# Pairing a minibinder with the strand edge of a DUF6894 protein

An exposed β-strand edge poses a problem of two chemistries. Its backbone amides and carbonyls need hydrogen-bond partners in register, while the neighbouring side chains need a surface that matches their shape and charge. The DUF6894 domain-containing protein from Methylobacterium offers such an edge beside a helix, and its partner here is a 73-residue minibinder. All structures and binding outcomes below are computed, not measured.

Target sequence: MPHYFIDLHDGAHHIQDKEGFEAANPDVARERVVGIMSAVAQGFQADADHQHCVAAVRDESGTVLFRARLSLNFDAAE

Starting binder: SSDKLYWLRFTLTLEKDGKEIGRFTASFKAPKNDKGKYIASFEGELNGKRVLFIIVIEDNKIKEINVIEIEEQ

Predicted complex (target, then binder):
């Protein structure tokens, strides 16, 4: 079964995934990234107006297959 | 009126080879730094399938992002 890795960065910090995970194909890996983004978002600061994190999904050869960016914004309502 | 309300906008963007291949956005009003619990949902597409994203926010933090596949109308 293919093995994939998800690296995280927010512009200042980089976390390289050393364990990775197995998935049948890249589409399944993409769905897992969406699920992981909730854990990433739990680290967002409540008082910032804009925050983001990028997850890069790569295969065992090191090729980045796709990226996911999660952003949280607070805008004045009135 | 003691509390200001803000549009909290949550955006997830998927990219391949420098091109956007997906975008999911949820917006709702909330006080900044609120201790309350909010649940928002929106429909999107993931891997060619329709999905429902359910986002739970509590204590100004995203607690859960759930994805439920929906294939029929």
């Amino acid at each position: 079964m293919p093995h994939y890795f998800i690296d995280l960065h927010d512009g200042a910090h980089h976390i390289q995934d050393k364990e990775g995970f197995e998935a049948a194909n890249p589409d399944v890996a993409r769905e897992r990234v969406v699920g992981i983004m909730s854990a990433v978002a739990q680290g967002f600061q409540a008082d910032a107006d804009h925050q983001h994190c990028v997850a890069a999904v790569r295969d065992e050869s090191g090729t980045v297959l796709f990226r996911a960016r999660l952003s949280l914004n607070f805008d004045a309502a009135e | 009126s003691s509390d200001k309300l803000y549009w909290l906008r949550f955006t997830l963007t998927l990219e391949k080879d420098g091109k956007e291949i997906g975008r999911f956005t949820a917006s709702f009003k909330a006080p900044k730094n609120d201790k309350g619990k909010y649940i928002a949902s929106f429909e999107g597409e993931l891997n060619g399938k329709r999905v429902l994203f359910i986002i739970v926010i509590e204590d100004n933090k995203i607690k859960e992002i759930n994805v439920i596949e929906i294939e029929e109308q």

The binder's first strand pairs with the target's edge: binder L5, W7, R9, T11, T13 and E15 make backbone hydrogen bonds with target A77, D75, N73, S71, R69 and R67, respectively. Binder L46, N47, I62, K63 and I65 meet the target helix. This design is the initial running best, and each mutant is built on the running best and compared with it.

## The paired strand and its flanks

K16R/K29L/A30K comes out ahead in the prediction and becomes the running best. Binder K16 only grazes target L65 and F66, whereas R16 lies near the similarly charged target R30. On the second strand, the new L29 and K30 brush target A77 and F74. These marginal contacts do not explain the gain.

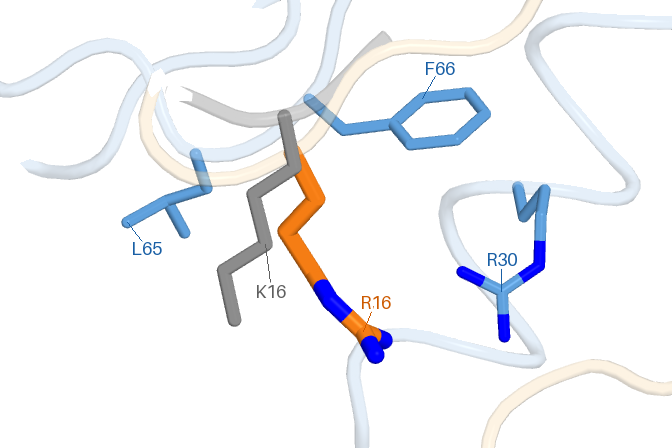
K16R with target R30, L65 and F66, showing the old side chain in gray, the new in orange and target residues in blue. These views use one predicted model apiece and draw its polar contacts as dashes; the text goes by what most predictions agree on, which may be fewer bonds.

L29F/I62V/K63H is predicted to bind far more weakly and is discarded. In the running best, binder L29 skims target A77, I62 rests against target A41 and L70, and the K63 backbone hydrogen-bonds to target Q42. The mutant cannot be placed reliably. A shorter valine may leave a nonpolar gap, though either other mutation could be responsible.

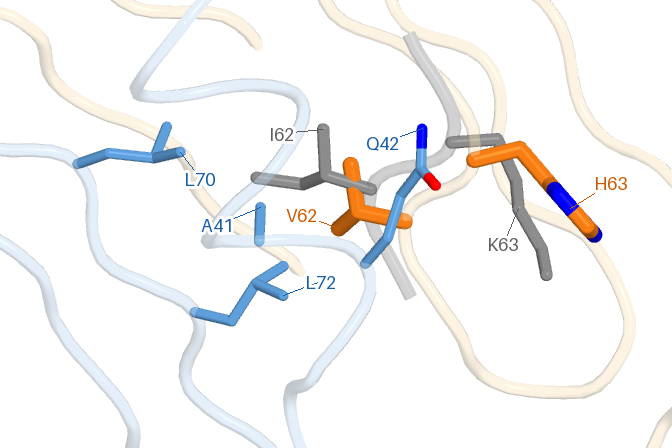
I62V and K63H, overlaid on the earlier pose, with target A41, Q42, L70 and L72.

Y6L/D17L/N47Q is expected to hurt badly. Beforehand, the binder's Y6 ring covers target F74, D75 and A76, while loop residues D17 and N47 graze target L65 and lean on target D27, respectively. No dependable complex emerges afterwards, so loss of the broad aromatic surface is only a possible cause.

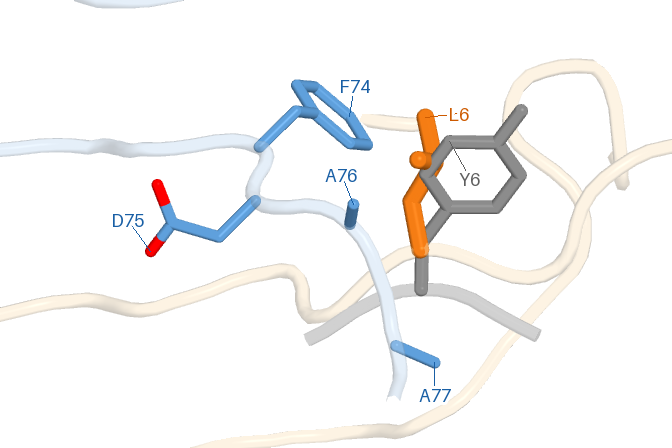
Y6L beside target F74, D75, A76 and A77.

With T13P/L46K, the design falls far behind in the prediction, and its placement becomes uncertain. Binder T13 pairs with the backbone of target R69, and proline, lacking an amide hydrogen, plausibly disrupts that pairing. Lysine also puts a positive charge where binder L46 lies against target R30.

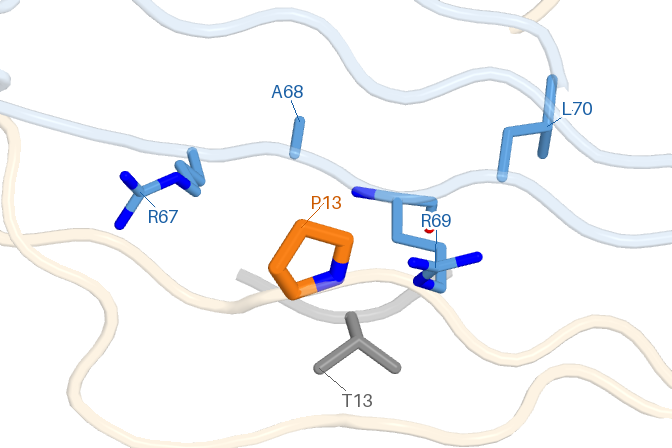
T13P, overlaid on the earlier pose, with target R67, A68, R69 and L70.

Much weaker binding is predicted for R9K/E15R/K49M. Binder R9 and E15 belong to the paired strand, and R9 and K49 form salt bridges with target D75 and D27. The mutant has no trustworthy bound structure, but methionine cannot keep a salt bridge, and R15 might repel target R67.

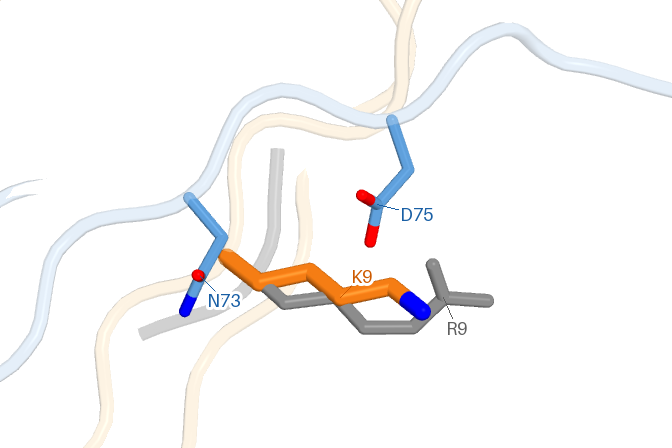
R9K near target N73 and D75.

L5P/L8F/L46F comes out behind in the prediction. Each position keeps its target partners: A77 for residue 5, L72 and F74 for residue 8, and R30 for residue 46. Elsewhere, binder K32 gains a salt bridge to target D49, while binder I62 loses target L70. The larger rings may disturb nearby packing, although their effect cannot be separated from the proline's.

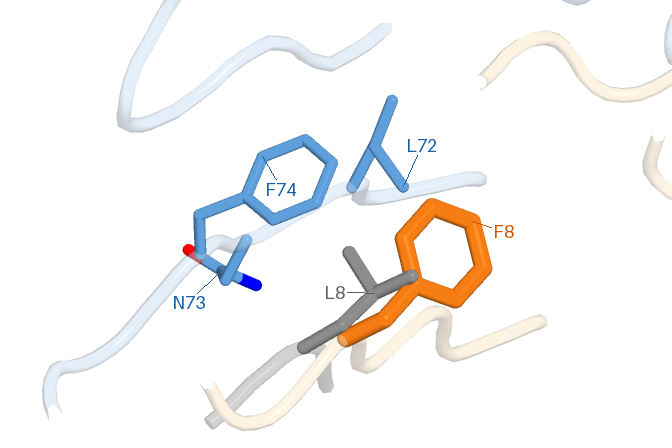
L8F with target L72, N73 and F74.

## The rim and the strand's outer face

W7R/I21Y/N47Y leaves predicted binding about the same and is not kept. Binder R7 preserves the backbone bond to target D75 but gives up tryptophan's contact with target A77. Binder Y21 newly reaches target F66, and residue 47 shifts from target D27 to R30. Gains and losses may cancel.

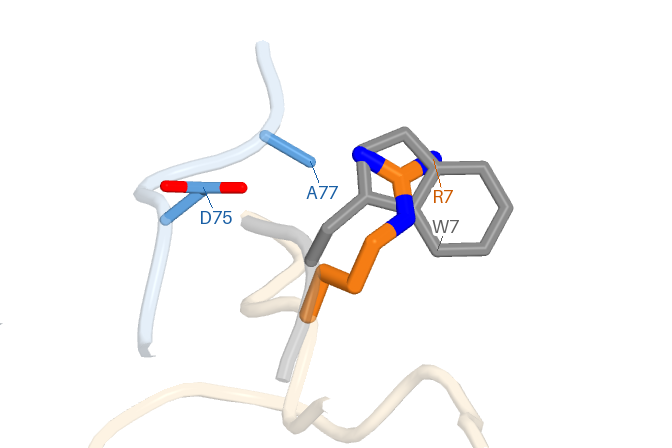
W7R beside target D75 and A77.

E72D makes no appreciable difference to the prediction, so the running best stands. Neither acidic side chain has a lasting target contact from this position near the binder's C terminus.

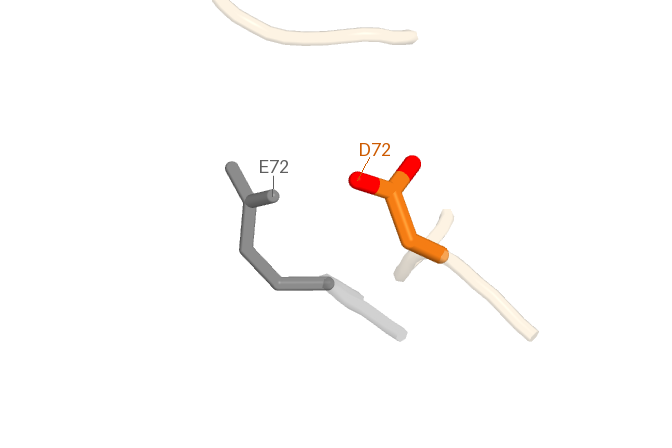
E72D, with the old binder overlaid on the new pose and no target residue close enough to draw.

W7V/T11R is expected to weaken binding greatly. Binder W7 and T11 pair with the backbone of target D75 and S71, and the mutant's position is unresolved. Since the earlier W7R mutant holds level without tryptophan, suspicion leans toward the long, charged R11, but neither mutation is tested alone.

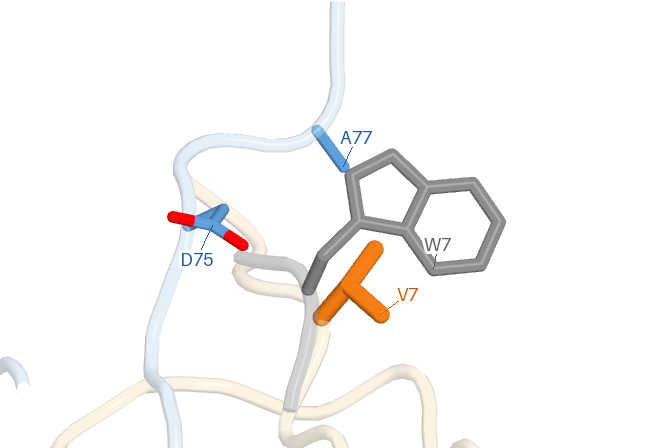
W7V beside target D75 and A77.

## Between strand and helix

F10L/V67I is predicted to bind more tightly, and both mutations carry forward. Binder residue 10 still nestles against target L70 and L72, and residue 67, on the fifth strand, against target V34. A smaller leucine and a larger isoleucine may fit this nonpolar surface better together. The binder's loops also adjust: K32 gains a salt bridge to target D49, K61 hydrogen-bonds to the backbone of target F44, and N60 trades contact with target A46 for a backbone hydrogen bond to target Q51.

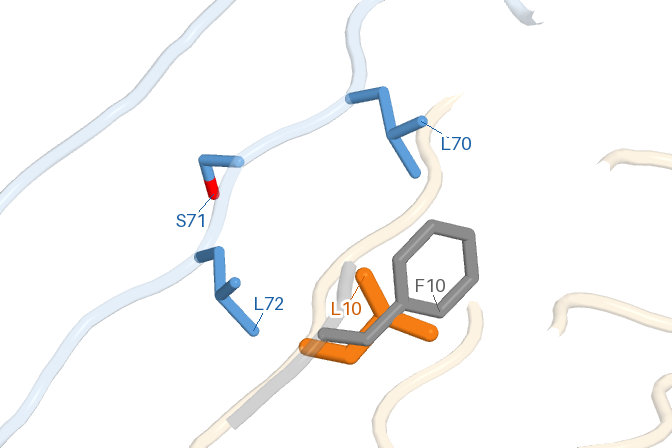
F10L against target L70, S71 and L72.

L5H/L10W/K32Y lands far behind in the prediction, with no credible docking. Tryptophan may be too bulky for the space binder L10 fills against target L70 and L72. Tyrosine cannot reproduce the salt bridge from binder K32 to target D49, and the fate of residue 5's backbone bond to target A77 is unknown.

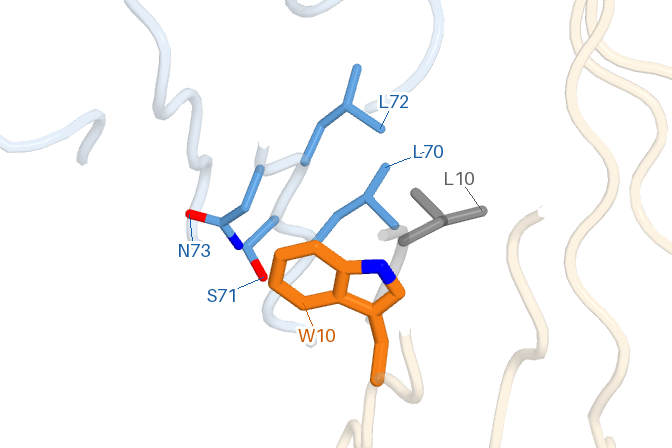
L10W, overlaid on the earlier pose, with target L70, S71, L72 and N73.

T11S/K63E is expected to hurt. Binder S11 keeps the backbone pairing with target S71, but E63 retains only a glancing contact with target Q42 in place of a hydrogen bond. Binder L14 loses target F66, and binder N60 loses target Q51 and F74. New contacts with the target helix at R30, V34 and M37 apparently fail to compensate.

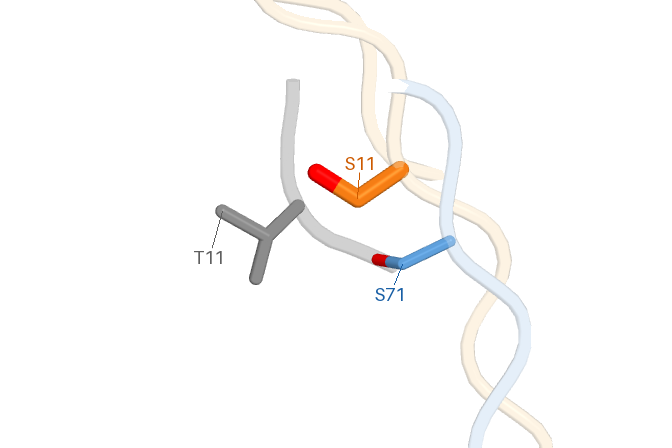
T11S next to target S71.

## The helix's charged end and the neighbouring strand

N47D comes out ahead in the prediction and joins the running best. Binder N47 touches target D27 and hydrogen-bonds to target E31, whereas D47 sits near the like charge of D27, which does not explain an improvement. Attraction to the nearby target R30 is one possibility. Meanwhile, binder R16 and I21 replace L14 against target F66, binder E15 loses a salt bridge to target R67, and binder N60 loses its bond to target Q51.

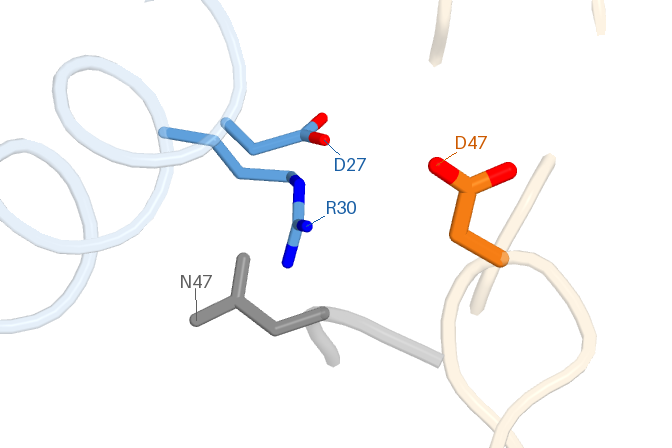
N47D near target D27 and R30, with the old binder overlaid on the new pose.

For R16Y/I21Q, predicted binding is far weaker. Binder Y16 still meets target F66, but the polar Q21 lets go of it. The backbone bond between binder D17 and target L65 disappears, as does the contact of binder I65 with target L70. This end of the pairing may be fraying, despite new salt bridges to target R67 and R30.

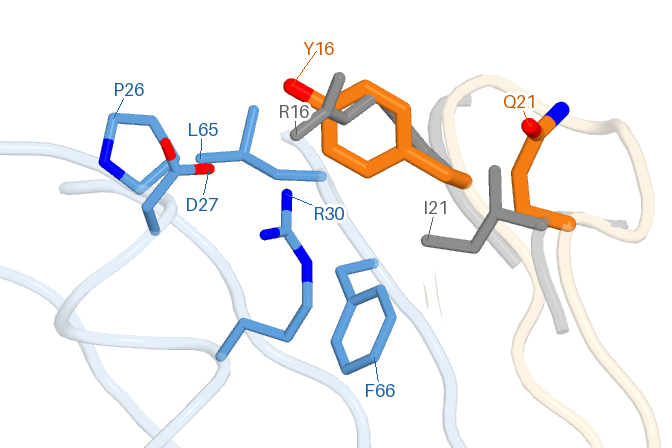
R16Y and I21Q with target P26, D27, R30, L65 and F66.

Y6N/L12W/D17Y falls behind in the prediction. Binder N6 hydrogen-bonds to the backbone of target D75 but no longer covers A76. Binder W12 reaches target V34 as well as L70, and Y17 adds packing to its backbone bond with target L65. However, binder I65 loses target S38 and L70, perhaps because the tryptophan crowds the space between strand and helix.

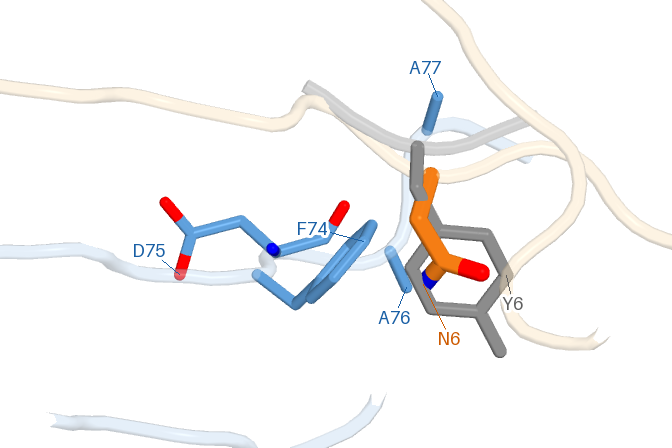
Y6N beside target F74, D75, A76 and A77.

K4G/I67K is expected to hurt severely. Glycine removes binder K4's faint contacts with target A76 and E78. Binder K67 still touches target V34 and gains a salt bridge to target E31, yet binder D17, K63 and I65 lose their backbone hydrogen bonds to target L65, Q42 and S38. A charge at this nonpolar spot may unseat the binder.

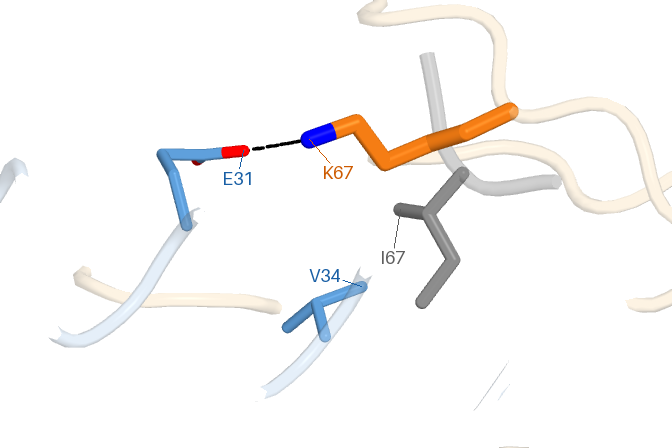
I67K near target E31 and V34, with the old binder overlaid on the new pose.

## The whole interface

The best design overall carries F10L/K16R/K29L/A30K/N47D/V67I. It comes out far ahead of the start in the prediction, with a confidently modelled interface.

Final binder: SSDKLYWLRLTLTLERDGKEIGRFTASFLKPKNDKGKYIASFEGELDGKRVLFIIVIEDNKIKEINIIEIEEQ

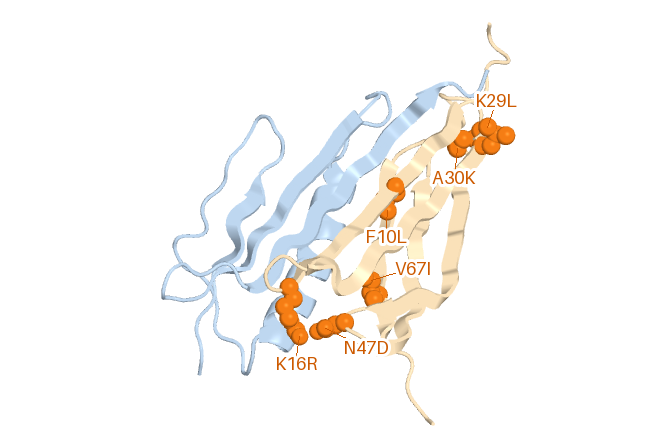
The final complex, with the target pale blue, the binder pale orange and side chains that differ from the start as orange spheres.

The predictions favor an unbroken run of backbone pairing from binder L5 to D17, along target A77 back to L65. Between the pairing positions, they favor an aromatic ring at binder 6 and leucines at 8, 10, 12 and 14, covering target F74, L72, L70 and A68. Isoleucines at binder 62, 65 and 67 meet the target helix at A41, S38 and V34, supported by backbone hydrogen bonds from K63 and I65. At the margins, binder R16 and a nonpolar residue 21 cover target F66, a positive residue 32 pairs with target D49, and aspartate is preferred to asparagine at binder 47.

The predictions disfavor proline within the paired strand, larger aromatics in the leucine row, and charged or polar replacements at binder 67 and 21, though each warning rests on mutants with several changes. Across these models, an added salt bridge seems a poor trade for lost backbone bonds or nonpolar fit.